The target is a response regulator from Herbaspirillum, a protein with a CheY-like receiver domain and a helix-turn-helix DNA-binding domain. The sequence used here may cover only one domain.

Target sequence: MDIEQYDIILVEDNHAVAAMTRRALGNHQMADNMKWFEDAEGAEEFFFSQGYAHRKELHPFLILLDLNLPLMSGHDFLEMIKSNEATSHIPVVMFSSSEDQQDIDKSYTLGANGYVVKSSDPKVLMDTVADTGTYWLNRNRPARGGLAAQPGAQS

Starting design, a 72-residue minibinder: QPPPYFSDEILDKAEELAKQSPAGREKAKKIIRKILENVERLYAKQGDPGSREAKQLKMEILFLEYMLSELD

This is the structural model for those sequences.
Amino acid sequence: MDIEQYDIILVEDNHAVAAMTRRALGNHQMADNMKWFEDAEGAEEFFFSQGYAHRKELHPFLILLDLNLPLMSGHDFLEMIKSNEATSHIPVVMFSSSEDQQDIDKSYTLGANGYVVKSSDPKVLMDTVADTGTYWLNRNRPARGGLAAQPGAQS
Amino acid sequence: QPPPYFSDEILDKAEELAKQSPAGREKAKKIIRKILENVERLYAKQGDPGSREAKQLKMEILFLEYMLSELD
């Protein structure tokens, strides 16, 4: 089974938040290559059972990760990504309604690259997603985790 | 009886319809209002507004209301 390149991976159980995320990114032409998982278990299977972790040339520019997921928590998945040398280079930005400093601090201790708050105001939420996507896809210079593994890559 | 579905696919179709004509916009609003009524009914049945399900339904309501305001 072929594994596709994705620009953004979203891990989010709320369908309305996922719908708003897709539209915010789409308004800036960033939605065409977004992969959405409704839970962390699906994302875990994709990365570690289906082999995506070892296809560094196909890794996303950004994982948007909800903290409060129904089974495996966002912190559990974050730790899984950041503790594995195959995936630790992938930027993970927490996308959470929690403003609790303990949640924020724990996220950064586990290696999160950012923490953005999901607003209850759809316009603010969508603006936040667009700003986040713009930075990580268009301004950020990704780590070279995948480049060393690509045959024929040139500088 | 069958629960209304918050569905990205249905909302995409409504938005596309709204772009086609003023009549299409009115049809899109009708579709979105029907979904909103159904989600509001589910939300009203929640005993705890702080529960995961109640919070998720609330976000659906807020987004659907936002979509309607954008079409007015």
């Amino acid at each position: 089974m072929d594994i596709e390149q994705y620009d953004i991976i979203l891990v989010e159980d709320n369908h309305a938040v996922a719908a708003m995320t897709r539209r915010a990114l789409g308004n800036h032409q960033m939605a065409d290559n977004m992969k959405w998982f409704e839970d962390a278990e699906g994302a875990e299977e994709f990365f570690f059972s289906q082999g995506y972790a070892h296809r560094k040339e196909l890794h996303p520019f950004l994982i948007l990760l909800d903290l409060n997921l129904p089974l495996m928590s966002g912190h559990d998945f974050l730790e899984m990504i950041k503790s594995n040398e195959a995936t630790s280079h992938i930027p993970v930005v927490m996308f959470s309604s929690s403003e609790d400093q303990q949640d924020i601090d724990k996220s950064y201790t586990l290696g999160a690259n950012g923490y953005v708050v999901k607003s209850s105001d759809p316009k603010v939420l969508m603006d936040t997603v667009a700003d986040t996507g713009t930075y990580w896809l268009n301004r950020n210079r990704p780590a070279r985790g995948g480049l060393a593994a690509q045959p024929g890559a040139q500088s | 009886q069958p629960p209304p579905y918050f569905s990205d696919e249905i909302l995409d179709k409504a938005e596309e319809l709204a772009k086609q004509s003023p009549a299409g916009r009115e049809k899109a609003k009708k579709i979105i209002r029907k979904i909103l009524e159904n989600v509001e009914r589910l939300y009203a049945k929640q005993g705890d507004p702080g529960s995961r399900e109640a919070k998720q339904l609330k976000m659906e309501i807020l987004f659907l209301e936002y979509m309607l305001s954008e079409l007015d």

The site centers on a target helix bearing His15, Ala16, Val17, Ala19, Met20, Arg22 and Arg23. Pro122, Lys123 and Met126 lie on another helix, and loops contribute Asp13, Asn14, Asn68, Leu69, Pro70, Ser119 and Ser120. The binder meets this surface with Phe6, in a loop, and with its first and third helices.

All structures here are computer models, and all effects on binding are predicted from them rather than measured. Each variant is made from the best design so far, called the parent, and compared with it.

## Variant 1: position 66

Glutamine in place of Tyr66, on the binder's third helix, is predicted to destabilize the complex severely. In the parent, the tyrosine lies against the target's Pro122 and Lys123. An aromatic ring offers a broad face to a proline ring and to the hydrocarbon stem of a lysine, which a flexible amide may be unable to match. The variant cannot be placed reliably on the target, so this explanation rests on the parent alone. Tyr66 stays.

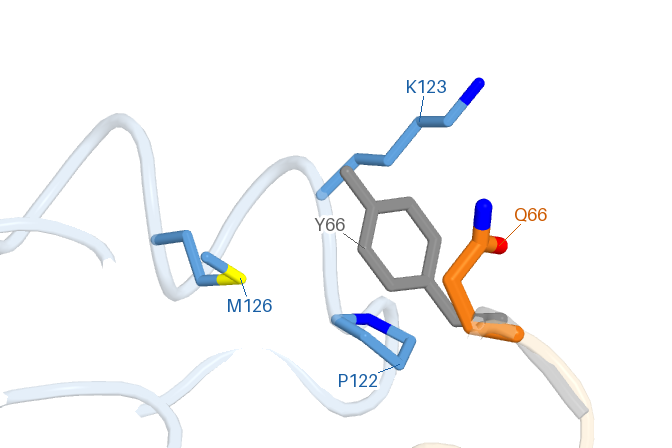
Glutamine in place of binder Tyr66 near target Pro122, Lys123 and Met126, with the old side chain in gray, the new one in orange and target residues in blue. Throughout, dashed lines are the polar contacts of just the one model drawn; the text goes by what most predictions agree on, which may be fewer bonds.

## Variant 2: position 12

With serine in place of Asp12, on the first helix, predicted affinity is higher. The aspartate forms a salt bridge with the target's Arg23, whereas the serine hydrogen-bonds to both Arg22 and Arg23. Elsewhere, binder Tyr66 gains contact with target Met126, and binder Arg52 fits less closely against target Asn68.

The binder's Asp8 and Glu15 already pair with Arg23, so another carboxylate may be less useful than a small, neutral partner for both arginines. This variant becomes the parent.

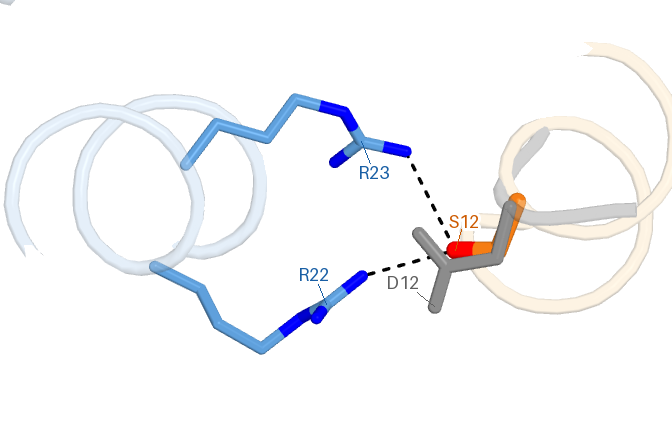
Serine in place of binder Asp12, with target Arg22 and Arg23.

## Variant 3: position 8

Tyrosine in place of Asp8, also on the first helix, is predicted to impair binding greatly. The aspartate rests against the target's Ala19 and forms salt bridges with Arg22 and Arg23. The tyrosine spreads over Ala18, Ala19, Arg22, Met34 and Trp36, hydrogen-bonding to Arg22 and, through the backbone, to His15.

Despite this wider reach, the salt bridges are gone. Binder Phe6 also loses touch with Ala19, and binder Ser12 and Glu15 loosen their hold on Arg23. The added surface apparently cannot repay the loss of charge pairing, and Asp8 is retained.

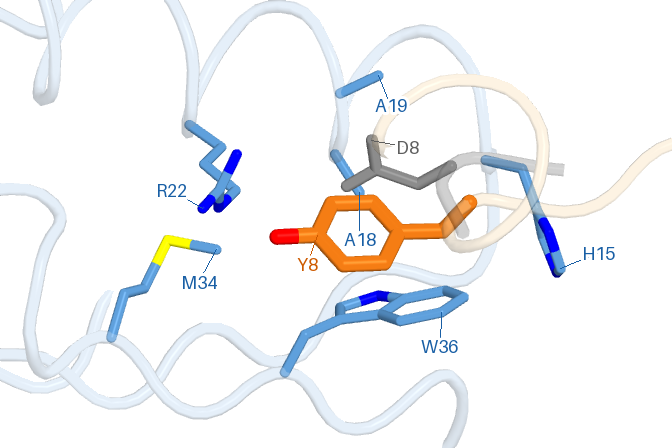
Tyrosine in place of binder Asp8, with the old binder overlaid on the new pose, among target His15, Ala18, Ala19, Arg22, Met34 and Trp36.

## Variant 4: positions 8 and 52

Leucine in place of Asp8, together with glutamine in place of Arg52, is predicted to be strongly deleterious. The leucine contacts the target's Ala19 and Trp36 but cannot pair with the arginines. On the binder's third helix, Arg52 forms a salt bridge with target Asp13, hydrogen-bonds to Asn68 and to the backbone of Asn68 and Leu69, and lies along Leu69 and Pro70. The shorter, neutral glutamine only grazes Asn68.

Two charged anchors disappear at once, so the penalty cannot be divided between them. Neither edit is kept.

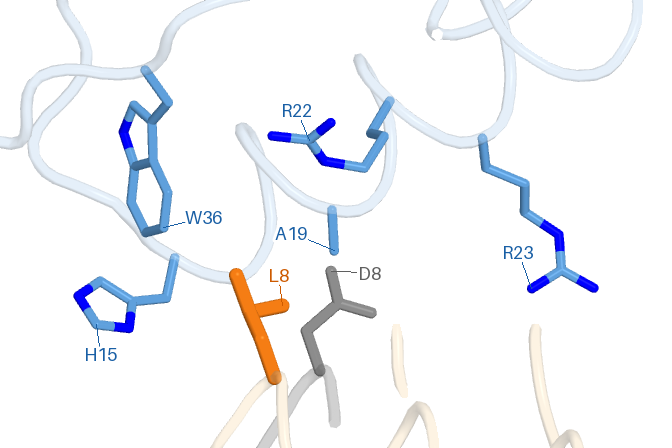
Leucine in place of binder Asp8, with target His15, Ala19, Arg22, Arg23 and Trp36.

## Variant 5: position 6

Predicted affinity is much lower with tyrosine in place of Phe6. From its loop, the phenylalanine covers the target's His15, Ala16 and Ala19, while the tyrosine keeps only His15. Binder Asp8 also loses contact with Ala19, and binder Ser12 loses its hydrogen bond to Arg23.

The two rings differ only by a hydroxyl group. A snug, nonpolar seat over the alanines may offer that group neither room nor a partner, displacing the ring. The parent is unchanged.

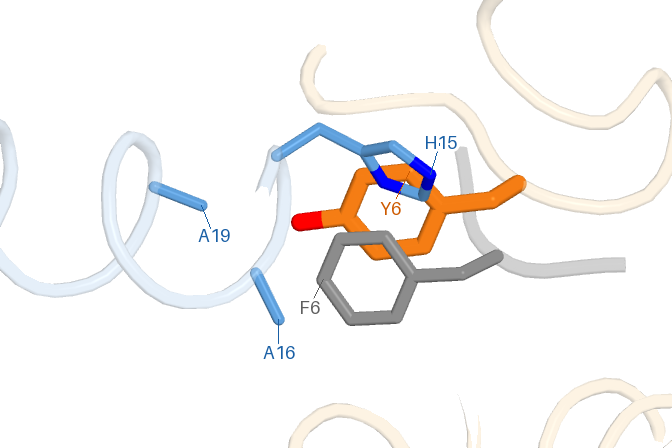
Tyrosine in place of binder Phe6, with target His15, Ala16 and Ala19.

## Variant 6: positions 8 and 56

Histidine in place of both Asp8 and Gln56 is predicted to destabilize the complex. His8 hydrogen-bonds to the backbone of the target's His15 and touches Ala18, Ala19 and Trp36, but forms no salt bridge. On the third helix, His56 preserves the glutamine's hydrogen bond to target Asp13 and its contact with Asn14, while fitting more closely against Asp13.

Binder Ser12 and Glu15 again lose contacts with Arg23. The resemblance to the earlier position 8 variants points to the missing aspartate, although the edits are not separated here. The pair is set aside.

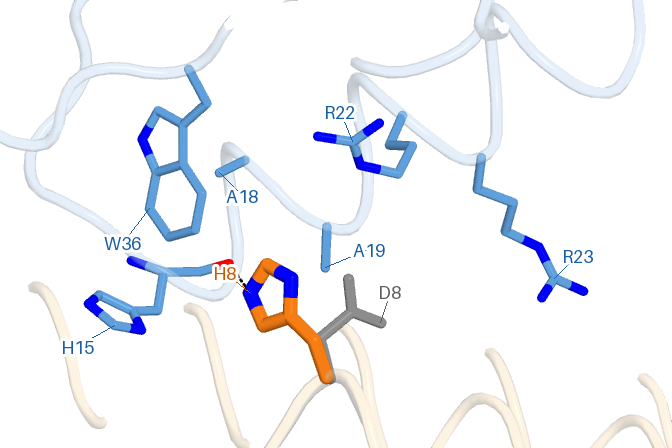
Histidine in place of binder Asp8, with target His15, Ala18, Ala19, Arg22, Arg23 and Trp36.

## Variant 7: position 8

Tryptophan in place of Asp8 is predicted to impair binding severely. The indole leans on the target's Arg22, giving up the salt bridges and the contact with Ala19. Binder Ser12 and Glu15 lose contacts with Arg23, and binder Met59 parts from target Met20.

Aromatic rings can interact favorably with arginine, but here that seems a poor substitute for a compact negative charge shared between Arg22 and Arg23. Asp8 remains.

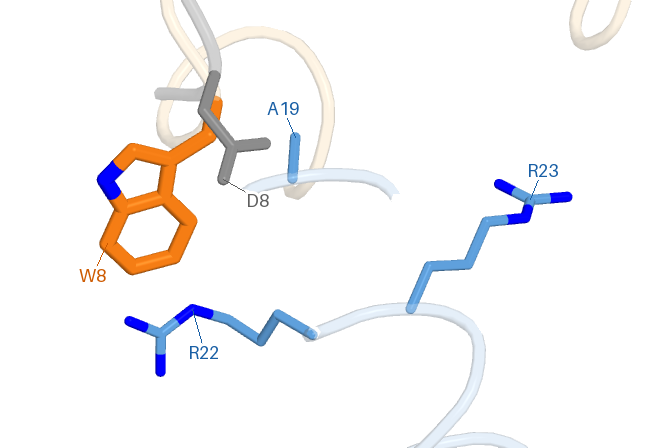
Tryptophan in place of binder Asp8, with target Ala19, Arg22 and Arg23.

## Variant 8: position 5

Valine in place of Tyr5 is predicted to be neutral. Neither side chain makes a lasting contact with the target from this loop position. Although it directly precedes Phe6, it tolerates a large change in shape, a reminder that neighbors in sequence can have very different roles. With no clear gain, the edit is not adopted.

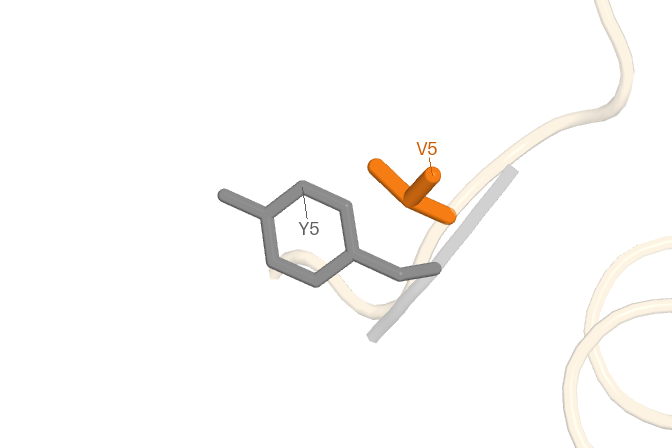
Valine in place of binder Tyr5, with no target residue near enough to be drawn.

## Variant 9: positions 8 and 12

With proline in place of both Asp8 and Ser12, predicted affinity falls sharply. Pro8 only brushes the target's His15 and Trp36, and Pro12 has no persistent partner, so the polar links from both positions to Arg22 and Arg23 vanish.

Proline also lacks the backbone amide hydrogen that helps hold a helix together, so distortion of the first helix may add to the cost. Both edits are discarded.

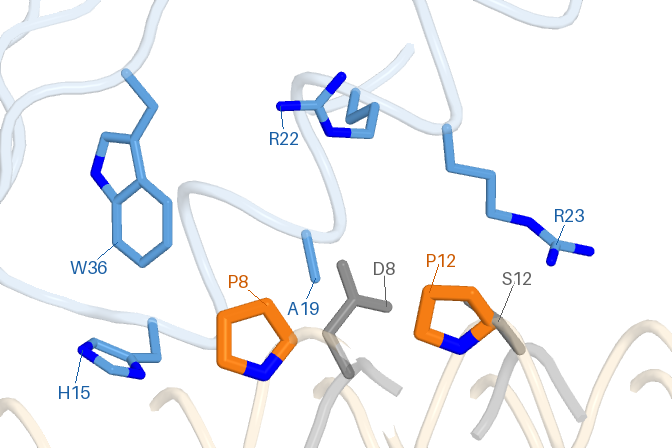
Proline in place of binder Asp8 and Ser12, with target His15, Ala19, Arg22, Arg23 and Trp36.

## Variant 10: positions 5 and 56

Lysine in place of Tyr5, combined with histidine in place of Gln56, is predicted to stabilize the complex. Like the tyrosine, Lys5 has no steady partner on the target. His56 keeps the hydrogen bond to target Asp13 and the contact with Asn14, and additionally settles against Asp13.

An imidazole can donate a hydrogen bond while presenting a flat surface, which may suit this loop. However, neither edit is tested alone, and an indirect effect of the lysine remains possible. Both pass into the new parent, alongside Ser12.

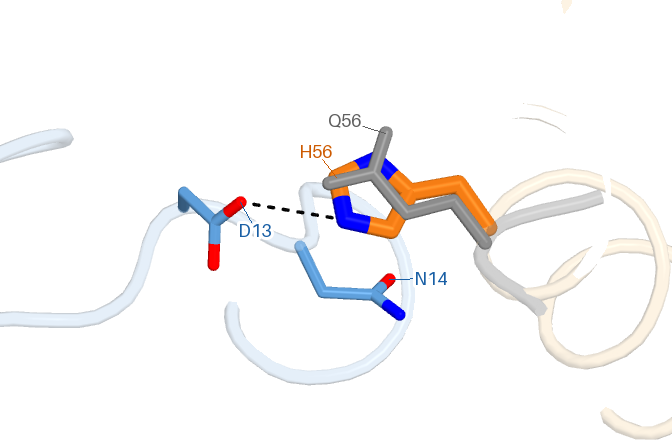
Histidine in place of binder Gln56, with target Asp13 and Asn14.

## Variant 11: positions 11 and 56

Glutamine in place of Leu11 and arginine in place of His56 are together predicted to be highly deleterious. In the parent, Leu11 on the first helix only skims the target's Arg23, while His56 fits against Asp13 and Asn14.

No dependable bound arrangement emerges for the variant, so contacts cannot explain the result. Arginine might be too long for the space beside Asp13, despite its complementary charge, or the leucine might support the binder's own fold. The parent stands.

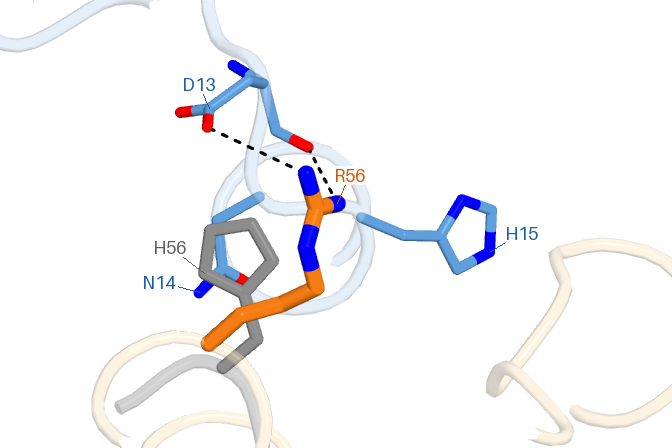
Arginine in place of binder His56, with target Asp13, Asn14 and His15.

## Variant 12: positions 15 and 63

Glutamine in place of Glu15, with tryptophan in place of Phe63, gives a much lower predicted affinity. Glu15, on the first helix, lies against the target's Arg23 and forms a salt bridge with it, whereas the glutamine scarcely reaches it. On the third helix, Trp63 retains the phenylalanine's contacts with target Met20 and Arg23 and adds Ala19 and Met126.

Binder Asp8 and Ser12 also lose their bonds to Arg23. The missing charge, the larger ring or both could be unsettling this network. Neither edit is carried forward.

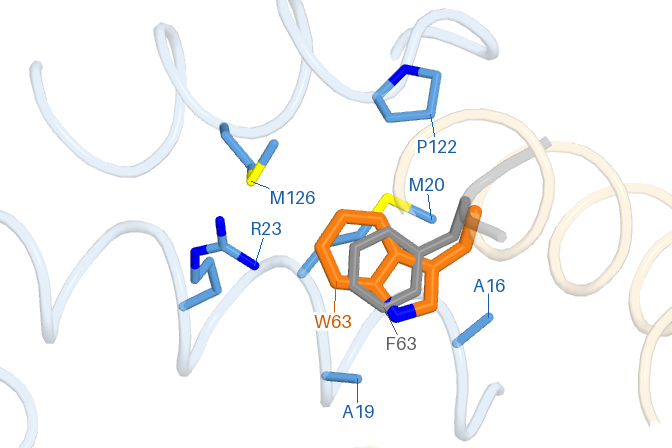
Tryptophan in place of binder Phe63, with target Ala16, Ala19, Met20, Arg23, Pro122 and Met126.

## Variant 13: position 63

Leucine in place of Phe63 is predicted to impair binding. It still contacts the target's Met20 but no longer reaches Arg23. Binder Ser12 loses its hydrogen bond to that arginine, and binder Met59 loses contact with target Ala16.

Hydrophobicity alone therefore appears insufficient. The phenyl ring may help hold Arg23 where the first helix can engage it, and Phe63 is retained.

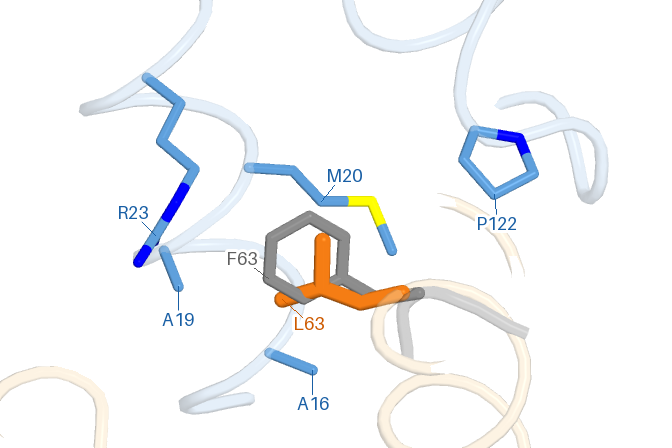
Leucine in place of binder Phe63, with target Ala16, Ala19, Met20, Arg23 and Pro122.

## Variant 14: position 56

With glutamate in place of His56, predicted affinity is lower. The glutamate stays against the target's Asn14 and finds a hydrogen bond to the backbone of His15, but it loses the histidine's contact and hydrogen bond with Asp13.

Glutamine and histidine can both donate a hydrogen bond to that aspartate. A charged glutamate cannot, and is probably repelled by it. His56 stays.

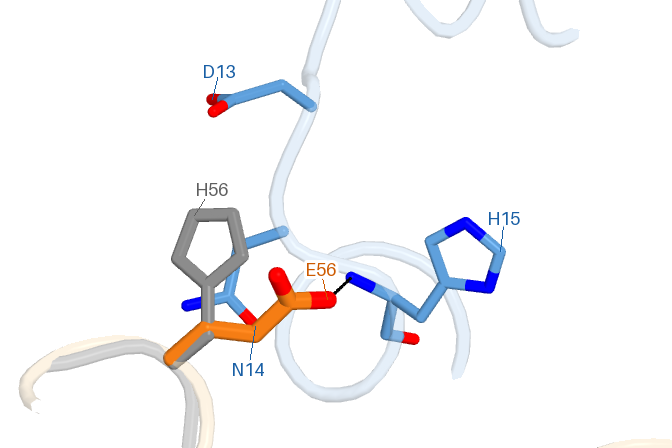
Glutamate in place of binder His56, with target Asp13, Asn14 and His15.

## Variant 15: positions 11 and 66

Alanine in place of Leu11, together with arginine in place of Tyr66, is predicted to destabilize the complex greatly. The edits remove a leucine at the fringe of the target's Arg23 and a ring that covers Pro122, Lys123 and Met126, and they put a positive charge near Lys123.

The variant's position on the target is too uncertain to interpret. The result agrees with that for glutamine at position 66, but Leu11 has also been replaced in another poor performer, so either edit could contribute. Neither is kept.

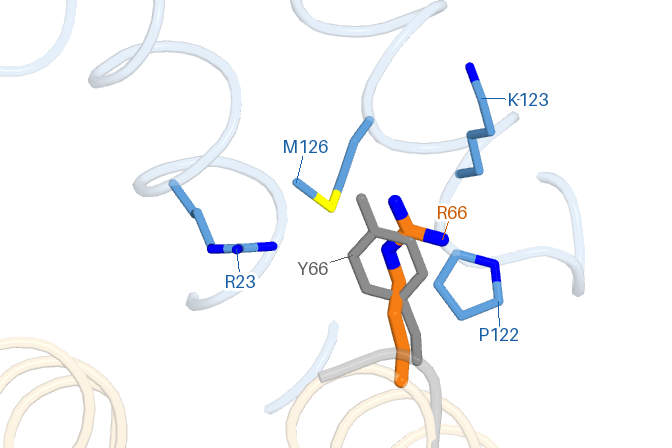
Arginine in place of binder Tyr66, with target Arg23, Pro122, Lys123 and Met126.

## Variant 16: positions 15 and 67

Arginine in place of Glu15 and valine in place of Met67 are jointly predicted to be deleterious. Arg15 still lies against the target's Arg23 and gains a hydrogen bond to Asn27, but a salt bridge has become a close approach of like charges. On the third helix, Val67 lightly touches Arg23, where the methionine has no regular contact.

Binder Asp8 and Ser12 lose their bonds to Arg23 as well. Charge reversal is the likelier cause, although it is not isolated. The parent is retained.

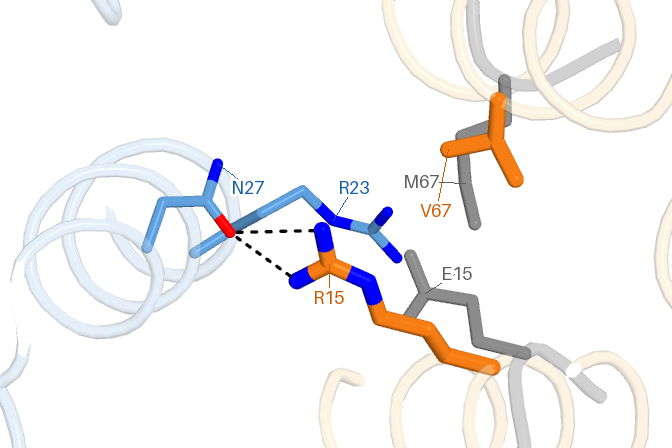
Arginine in place of binder Glu15 and valine in place of Met67, with target Arg23 and Asn27.

## The resulting design

The best design overall is variant 10, with lysine in place of Tyr5, serine in place of Asp12 and histidine in place of Gln56. Its interface is modelled with confidence, and its predicted affinity is higher than that of the starting design.

Final sequence: QPPPKFSDEILSKAEELAKQSPAGREKAKKIIRKILENVERLYAKQGDPGSREAKHLKMEILFLEYMLSELD

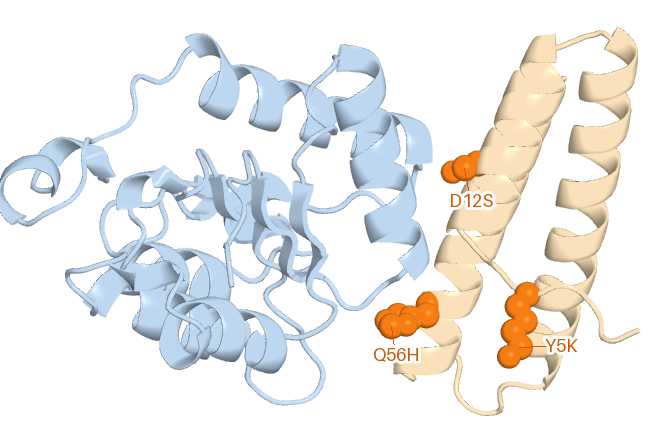
The whole final complex, with the target in pale blue, the binder in pale orange and side chains that differ from the start as orange spheres.

## What the target asks of a binder

Around the target's Arg22 and Arg23, the predictions favor acids at binder positions 8 and 15 and a small hydrogen-bonding residue at 12. Aspartate at 8 has the firmest support, and the evidence for Glu15 comes from paired edits. Many of the poorer variants lose the hydrogen bond from Ser12 to Arg23, even when edited elsewhere.

Near the target's Asp13, the favored arrangement is Arg52, forming a salt bridge and reaching Asn68, with a moderately sized hydrogen-bond donor such as histidine at 56. The contribution of Arg52 is not tested separately.

Over the nonpolar surface, the predictions favor particular rings: Phe6 against target His15, Ala16 and Ala19, Phe63 against Met20 and Arg23, and Tyr66 against Pro122, Lys123 and Met126. Binder Met59, Glu60 and Leu62 complete the interface but are never varied. Position 5 appears tolerant, while Leu11 is best left alone until its role is clear.

The predictions argue against trading the charge at 8 for bulk, adding a hydroxyl to Phe6, replacing the ring at 63 with leucine or that at 66 with a flexible polar chain, and setting like charges beside the target's Asp13 or Arg23. On this target, a side chain that touches more residues is not necessarily favored, especially when a salt bridge is the price.